Mutating a nanobody against a bacterial hydrogenase maturation protease

The target is a bacterial hydrogenase maturation protease: MAMGDTLILGLGNPLRGDDGLGPAVVEWLRRQGLPPGTVVIDGGTGGLDLVLTMMGYRRVLIVDAAELGRAPGAWACFRPDLARVETMEAAFSMHQAGLAEALALGAALRVLPEEVVIFGVQPAQTGWAPGLSAEVQAVVPVVGQEILRTLASSPQVGGRDRYETGSEYGEDSDHR

The starting nanobody, numbered sequentially rather than by an antibody scheme, is: EVQLVESGGGLVQAGGSLRLSCVASGITISTDYLAWYRQPPGNERDWVATIYDSVIGYADSVKGRFTVSRDNAKNTLYLQMNSLEPEDTATYYCWDNDTDIWGQGTLVTVSS

Structure prediction before any mutation:
């Protein structure tokens, strides 16, 4: 049974600084007019339960803080290679424990959406203090607008993409 | 080859104005997520302003005094800096998110 076309999944803990980015993008999107078949969920810091959350959608767009080795507020868009476990692990130097495990399990069970896209945002700080840094706060509508653009168009071959393959994530950033 | 080249820096008295330019080559920046950063002498590089399509953001320290804009015909990003303070003294860099390319920087010195 299909739940909808596209799931937008924001991950992170809003009590830990820029780790609250995912929930912030969710809140921003909820104030927009979204196309039919679009579901926006605050996934918290979830683990394997994310597999159940993602089932039945054609496409999932995930927003999370990520160590990119770039200036705070930088972002990149990744399409993990779900057929290769090593690539999934590399793609998931994300701040949420269990996301990589959930994607790996879902891929092994063949229940993941056809399309998985991860928007990773470089945090300035993820210490135990609520509130986004100014540069990460400024990126919330940027990532939100890119998501809206993606929803307004079909997936296309030959268009300019702002994504990388997931194998280039280099550095972990512990925010637990 | 992709390059970003900043210009327009110089010495200015407090309360004055400068306009910085960042000319891009090798890419078209009309749709890019672009930002200005600055590095005060002996300090870390700090975020100043962001522009992406119609979305614009500013650091609190420059809000109301600085304005970022883009001229697509000239493939150029601008930073208009008004009411300059000695604390604005820094090397200013433009940066493109998609390529992760930085310019060489342009020095702004604000004297009291």
């Amino acid at each position: 049974m299909a739940m909808g076309d596209t799931l937008i999944l924001g991950l992170g803990n809003p009590l830990r600084g820029d780790d609250g980015l995912g929930p912030a993008v969710v809140e921003w999107l909820r104030r927009q007019g979204l196309p039919p078949g679009t579901v926006v969920i605050d996934g918290g810091t979830g683990g394997l339960d994310l597999v159940l959350t993602m089932m039945g959608y054609r496409r999932v767009l995930i927003v999370d803080a990520a160590e990119l080795g770039r200036a705070p507020g930088a972002w990149a868009c990744f399409r993990p290679d779900l057929a290769r476990v090593e690539t999934m692990e590399a793609a998931f130097s994300m701040h949420q424990a269990g996301l990589a495990e959930a994607l790996a399990l879902g891929a092994a069970l063949r229940v993941l959406p056809e399309e998985v896209v991860i928007f990773g945002v470089q945090p300035a700080q993820t210490g135990w203090a609520p509130g986004l840094s100014a540069e990460v706060q400024a990126v919330v509508p940027v990532v939100g607008q890119e998501i809206l653009r993606t929803l307004a168009s079909s997936p296309q071959v030959g268009g300019r993409d702002r994504y990388e393959t997931g194998s280039e994530y280099g550095e972990d950033s512990d925010h637990r | 080859e992709v390059q970003l080249v900043e210009s327009g820096g110089g010495l200015v008295q407090a309360g004055g104005s400068l306009r910085l330019s960042c000319v891009a080559s090798g890419i078209t920046i009309s749709t890019d997520y672009l930002a200005w950063y600055r590095q005060p002498p002996g300090n870390e590089r700090d975020w100043v302003a962001t522009i992406y399509d119609s979305v614009i953001g500013y650091a609190d320290s420059v809000k109301g005094r600085f304005t970022v804009s883009r001229d697509n015909a000239k493939n150029t990003l601008y930073l208009q800096m008004n009411s300059l303070e000695p604390e604005d003294t820094a090397t200013y860099y433009c940066w493109d998110n998609d390529t992760d390319i930085w310019g060489q920087g342009t020095l702004v010195t604000v004297s009291s």

Every structure and outcome here comes from a prediction, and none is measured.

What does Asn97Trp + Asp98Trp do in the binder's CDR3 loop, where Asn97 hydrogen-bonds to the backbone of target Trp75 and Asp98 forms a salt bridge with target Arg162? The variant ranks far lower than the starting design, which remains the reference, the best design so far. It has no reliable modelled pose, plausibly because two bulky rings displace well-matched polar contacts.

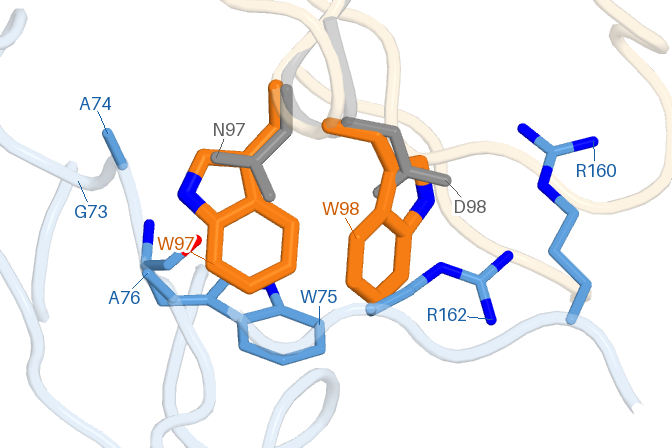
Asn97Trp + Asp98Trp overlaid on the reference pose near target Trp75 and Arg162, with old side chains gray, new ones orange and target residues blue. These views use one predicted model apiece and draw its polar contacts as dashes; the text goes by what most predictions agree on, which may be fewer bonds.

How does Thr31Val + Tyr33Gln + Asp53Glu fare? In CDR1, Thr31 hydrogen-bonds to target Arg162, while Tyr33 bonds to the target's Gly73 backbone and lies against Trp75, Val139 and Val142. In CDR2, Asp53 grazes target Gln145 and Arg149.

This step ranks higher and becomes the reference. Val31 keeps a backbone hydrogen bond to target Arg162 and meets Arg160, Gln33 hydrogen-bonds to target Trp75, and Glu53 brushes target Gln145. With so much aromatic packing lost, the contacts do not readily explain the gain.

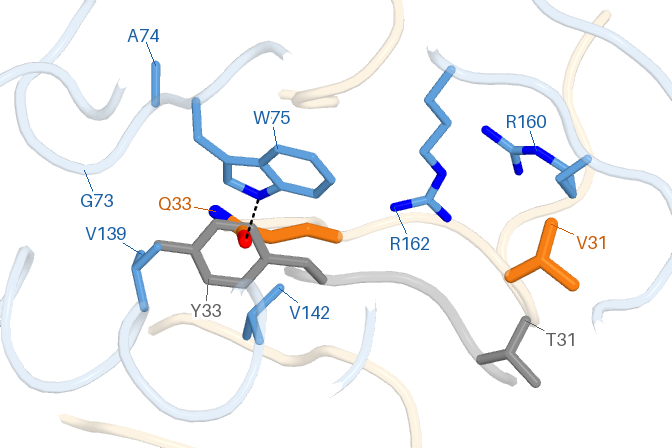
Tyr33Gln + Thr31Val beside target Gly73, Trp75, Arg160 and Arg162.

What about Thr50Met + Asp96Tyr + Asn97Trp, where only Asn97 has a steady partner, target Trp75? It is computed to be strongly unfavorable, and the binder's placement is uncertain. Losing the backbone bond may matter, as may crowding from three larger side chains.

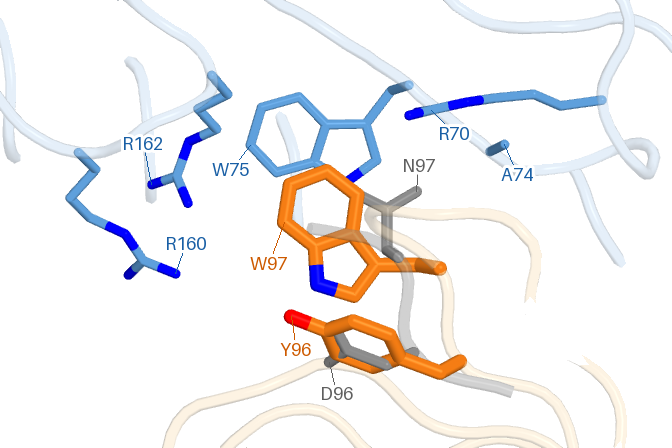
Asn97Trp + Asp96Tyr near target Arg70, Ala74 and Trp75.

What happens with Tyr52Phe + Val55Ile? Both CDR2 residues face a target helix, where Tyr52 contacts Val142 and hydrogen-bonds to Glu146, and Val55 rests on Pro141 and Val142. The pair ranks better and is carried forward.

Phe52 loses the hydrogen bond but lies against target Val142, Gln145 and Glu146, and Ile55 keeps valine's partners. Isoleucine's extra carbon may fill this hydrophobic patch better, though neither mutation is tested alone. The gain comes despite binder Glu53 now sitting near the like charge of target Glu146.

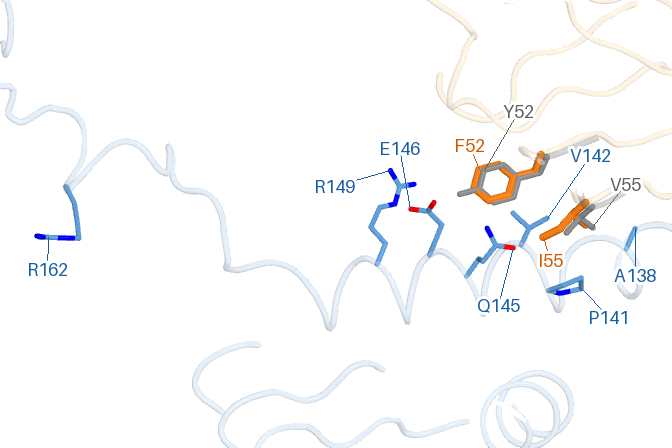
Tyr52Phe + Val55Ile against target Pro141, Val142, Gln145 and Glu146.

Where does Phe52Leu + Asn97Asp land, given that Phe52 covers the target helix and Asn97 bonds to the target's Trp75 backbone? It ranks far lower, with no dependable pose. Leucine lacks the flat ring, and aspartate's side chain cannot donate a hydrogen bond as asparagine's can, so either could be responsible.

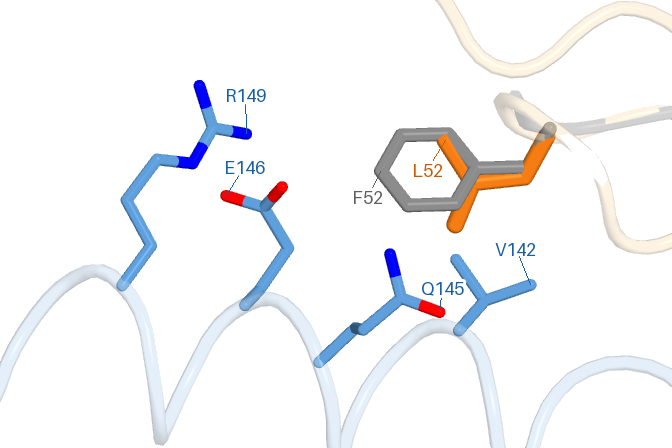
Phe52Leu overlaid on the reference pose near target Val142, Gln145 and Glu146.

Binder Ile55 sits on target Pro141 and Val142, and Trp95 in CDR3 on target Ala74. What follows from Ile55Glu + Trp95Leu? The result is computed to be very unfavorable. No clear pose emerges, but a charge on a nonpolar patch and a smaller side chain over Ala74 are both likely costs.

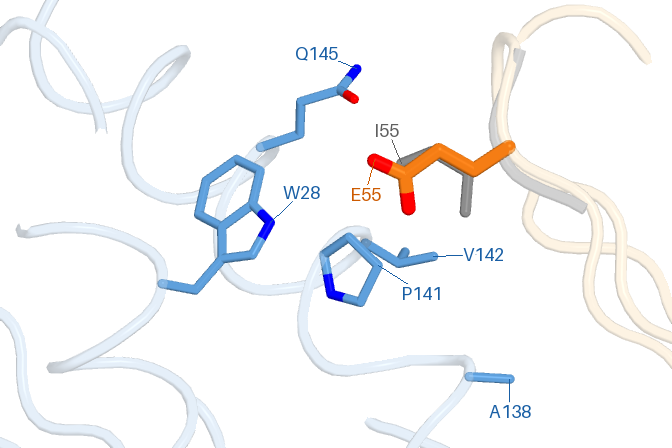
Ile55Glu overlaid on the reference pose near target Pro141 and Val142.

How about Gly57Phe + Trp95Ala, changing a CDR2 glycine that skims target Ala138 and the tryptophan on target Ala74? This ranks much worse, leaving the complex poorly defined. Alanine presumably gives up the ring's packing, and phenylalanine may not fit where glycine does.

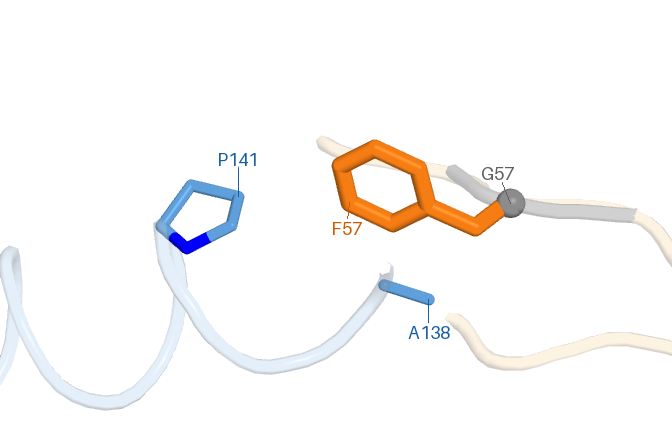
Gly57Phe overlaid on the reference pose near target Ala138 and Pro141.

Binder Glu53 hydrogen-bonds to target Gln145 close to acidic Glu146, while Ile55 covers target Pro141 and Val142. How does Glu53Ser + Ile55Phe compare? It ranks far below the reference and yields no trustworthy contacts. Any relief of charge repulsion seems outweighed, perhaps by a lost bond or an oversized ring at 55.

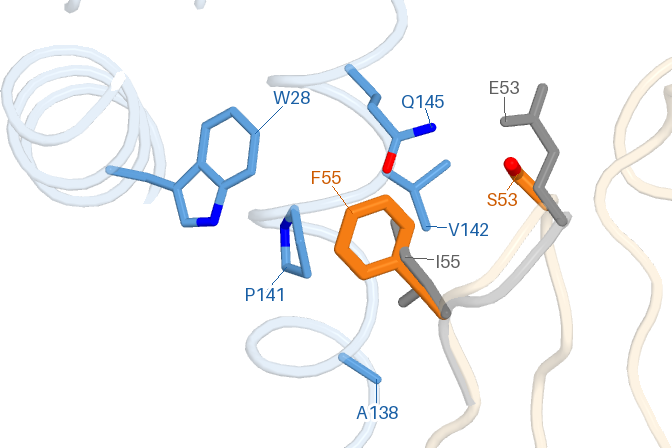
Ile55Phe + Glu53Ser overlaid on the reference pose near target Pro141, Val142 and Gln145.

What comes of Val31Thr + Phe52Tyr, which restores two starting residues? In the reference, Val31 has no lasting target contact, and Phe52 lies on target Val142, Gln145 and Glu146. The step ranks higher and becomes the new reference.

Tyr52 hydrogen-bonds to target Glu146 and Arg149 while staying on Val142, and Thr31 only grazes target Arg162. The like-charge contact between binder Glu53 and target Glu146 also disappears. A ring with a polar tip plausibly suits this partly nonpolar, partly charged surface, although Thr31 may contribute.

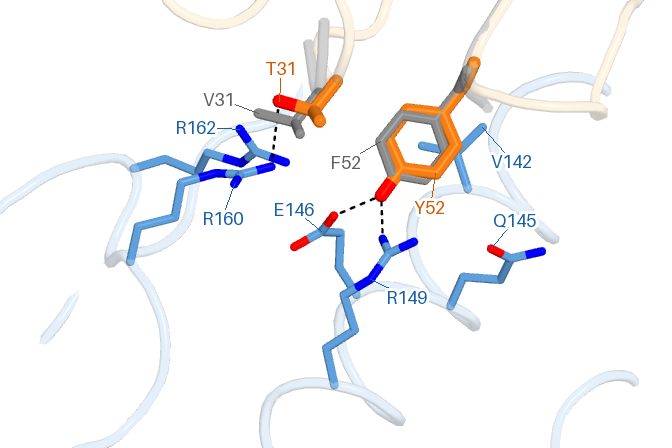
Phe52Tyr + Val31Thr with target Val142, Glu146, Arg149 and Arg162.

What does Tyr52Glu + Ile55Leu do, replacing that tyrosine and an isoleucine now touching target Pro141, Val142 and Gln145? It ranks far worse, and the binder cannot be placed reliably. Glu52 might repel target Glu146, and leucine branches differently from isoleucine, which could spoil the fit.

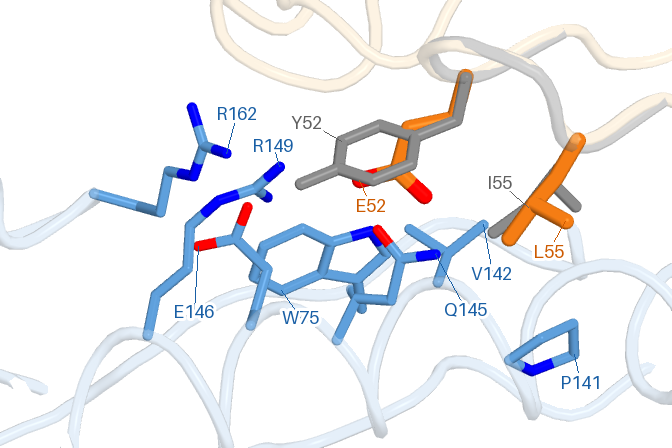
Tyr52Glu + Ile55Leu overlaid on the reference pose near target Pro141, Val142 and Glu146.

In CDR3, Asp100 forms a salt bridge with target Arg70. How does Ile55Thr + Asp100Asn fare, altering both this and the contact with target Pro141 and Val142? It is computed to be highly unfavorable, without a settled pose. Both shapes are roughly preserved, which points to added polarity at 55 or lost charge at 100.

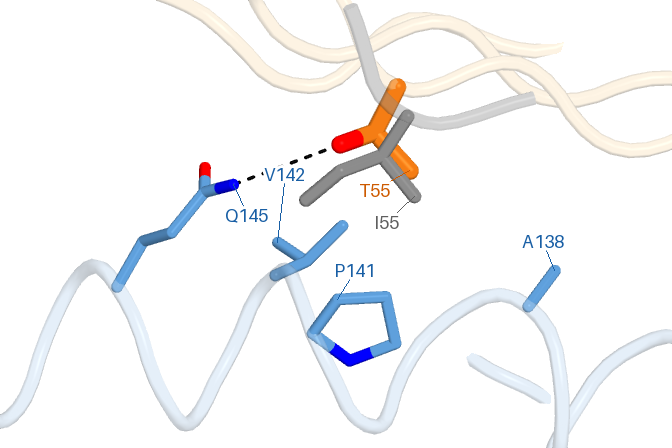
Ile55Thr beside target Pro141, Val142 and Gln145.

What of Asp32Ser + Tyr52Arg, where Asp32 in CDR1 lightly touches target Arg162 and Tyr52 bonds to target Glu146 and Arg149? The pair ranks much lower. Arg52 stays on target Val142 and gains a salt bridge to Glu146, but lies near positive Arg149, which may offset that attraction. Ser32 has no steady partner, and binder Gln33 loses a hydrogen bond it makes to the target's Gly73 backbone in the reference.

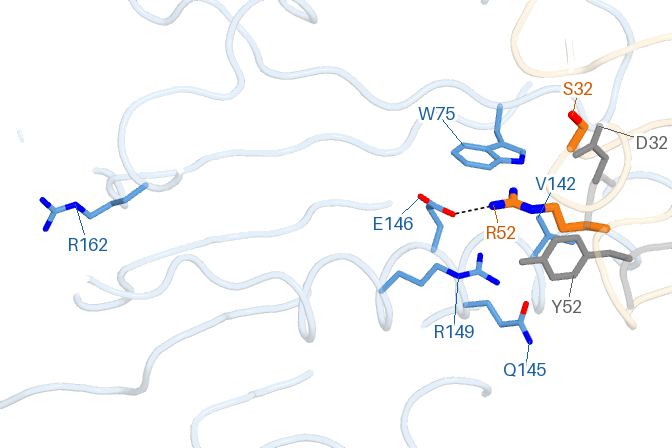
Tyr52Arg + Asp32Ser with target Val142, Glu146, Arg149 and Arg162.

How does Tyr52Asn + Gly57Glu compare, changing the ring on target Val142 and the glycine beside target Ala138? It ranks far worse, with an uncertain pose. Asparagine is probably too short to reproduce tyrosine's contacts, and glutamate adds bulk and charge where there was no side chain.

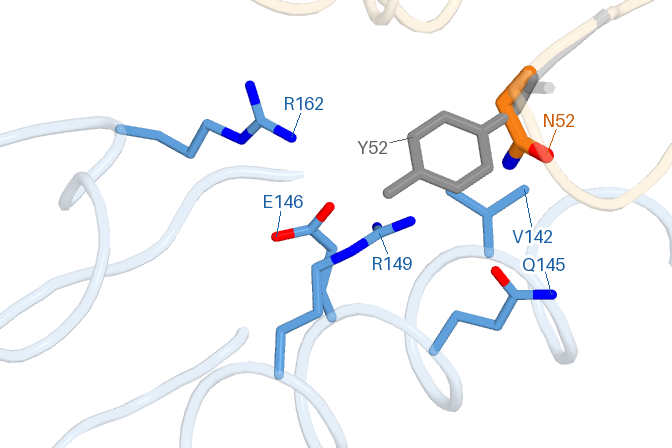
Tyr52Asn overlaid on the reference pose near target Val142, Glu146 and Arg149.

Binder Thr31 brushes target Arg162, Ile55 meets the target helix, and Trp95 covers target Ala74. What is the effect of Thr31Ile + Ile55Val + Trp95Phe? It is computed to be strongly unfavorable, and no convincing pose results. Since Val55 is compatible with a defined interface in earlier designs, suspicion falls more on the smaller ring at 95, on Ile31 or on the combination.

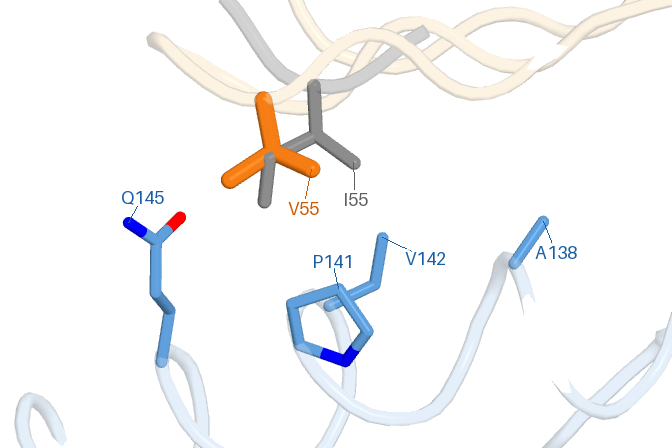
Ile55Val beside target Pro141, Val142 and Gln145.

Where does Thr31Trp + Asn97Gln + Asp100Gln rank, at positions that meet target Arg162, Trp75 and Arg70 respectively? Far lower than the reference. Trp31 rests on target Arg160, and Gln97 keeps the bond to the target's Trp75 backbone. Gln100 still touches target Arg70 but has no salt bridge, and binder Gln33 loses its bond to target Gly73. Those two losses may explain the drop.

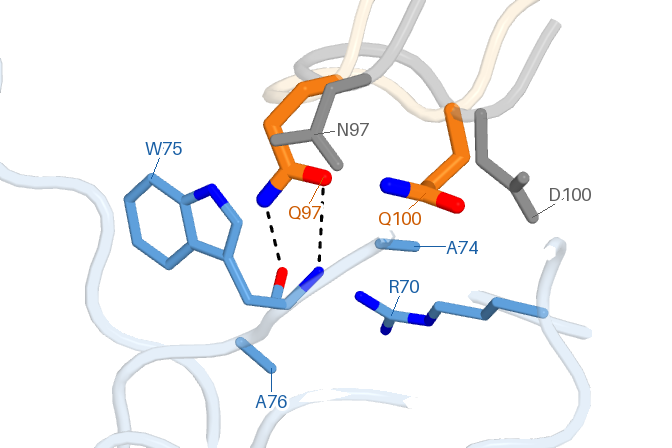
Asn97Gln + Asp100Gln with target Arg70, Ala74 and Trp75.

In the reference, Tyr52 bonds to target Glu146 and Arg149, Glu53 forms a salt bridge with that same arginine, and Asn97 holds target Trp75. What does Tyr52Asn + Glu53Gln + Asn97Thr bring? It ranks much worse, and its contacts cannot be read with confidence. Polarity alone is apparently no substitute for the ring, charge and reach given up together here.

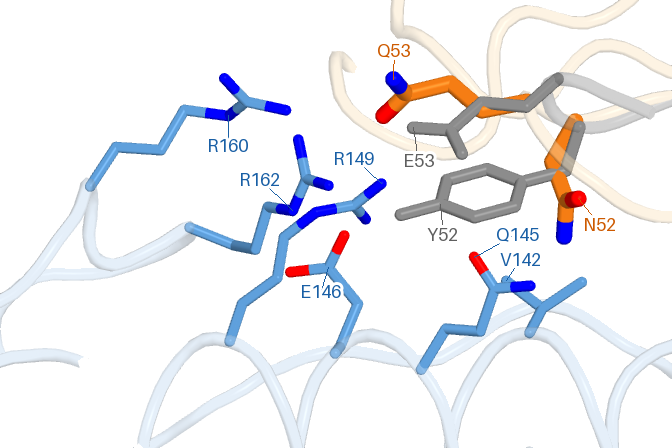
Tyr52Asn + Glu53Gln overlaid on the reference pose near target Gln145, Glu146 and Arg149.

How does Tyr52Val + Asp100Tyr fare, replacing the ring on target Val142 and the acid paired with target Arg70? The step is computed to be very unfavorable and gives no reliable pose. Valine's side chain cannot hydrogen-bond and tyrosine carries no charge, so both sites probably suffer.

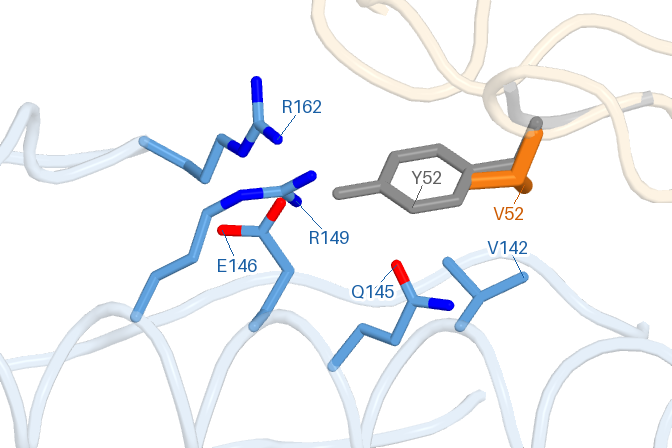
Tyr52Val overlaid on the reference pose near target Val142, Glu146 and Arg149.

The best design overall is the reference reached with Val31Thr + Phe52Tyr. It differs from the start by Tyr33Gln + Asp53Glu + Val55Ile, ranks far higher, and has a confidently predicted interface.

Its sequence is: EVQLVESGGGLVQAGGSLRLSCVASGITISTDQLAWYRQPPGNERDWVATIYESIIGYADSVKGRFTVSRDNAKNTLYLQMNSLEPEDTATYYCWDNDTDIWGQGTLVTVSS

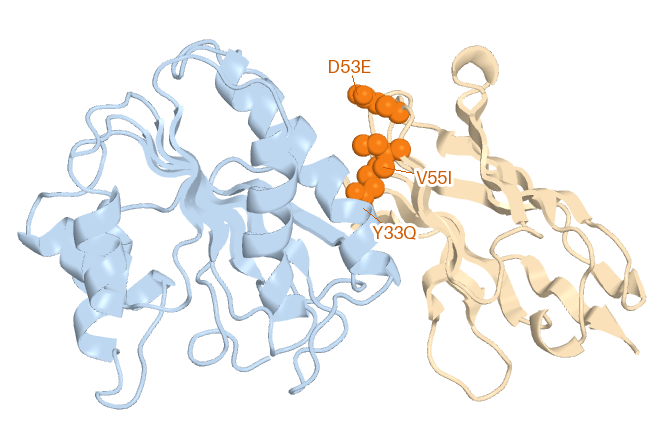
The final complex, with the target pale blue, the binder pale orange and the side chains that differ from the start as orange spheres.

Along the target helix, the predictions favor a binder with Tyr52 to cover Val142 and bond to Glu146 and Arg149, Glu53 to pair with Arg149, and hydrophobic Ile55 against Pro141, Val142 and Gln145. At the target strand, they favor amides at binder positions 33 and 97, bonding to Gly73 and Trp75, and the large ring of Trp95 over Ala74. The binder's acidic Asp98 and Asp100 meet target Arg162 and Arg70. Its framework aromatics, never mutated here, complete the interface: Tyr37 and Trp102 on target Ala71, and Trp47 on target Ala134, Glu135 and Ala138.

The predictions disfavor designs that lose the ring at 52, put polar or aromatic residues at 55, enlarge Gly57, shrink Trp95, replace Asn97 or remove the charge at 98 or 100. Because every step changes several residues at once, each of these preferences is an inference from combinations.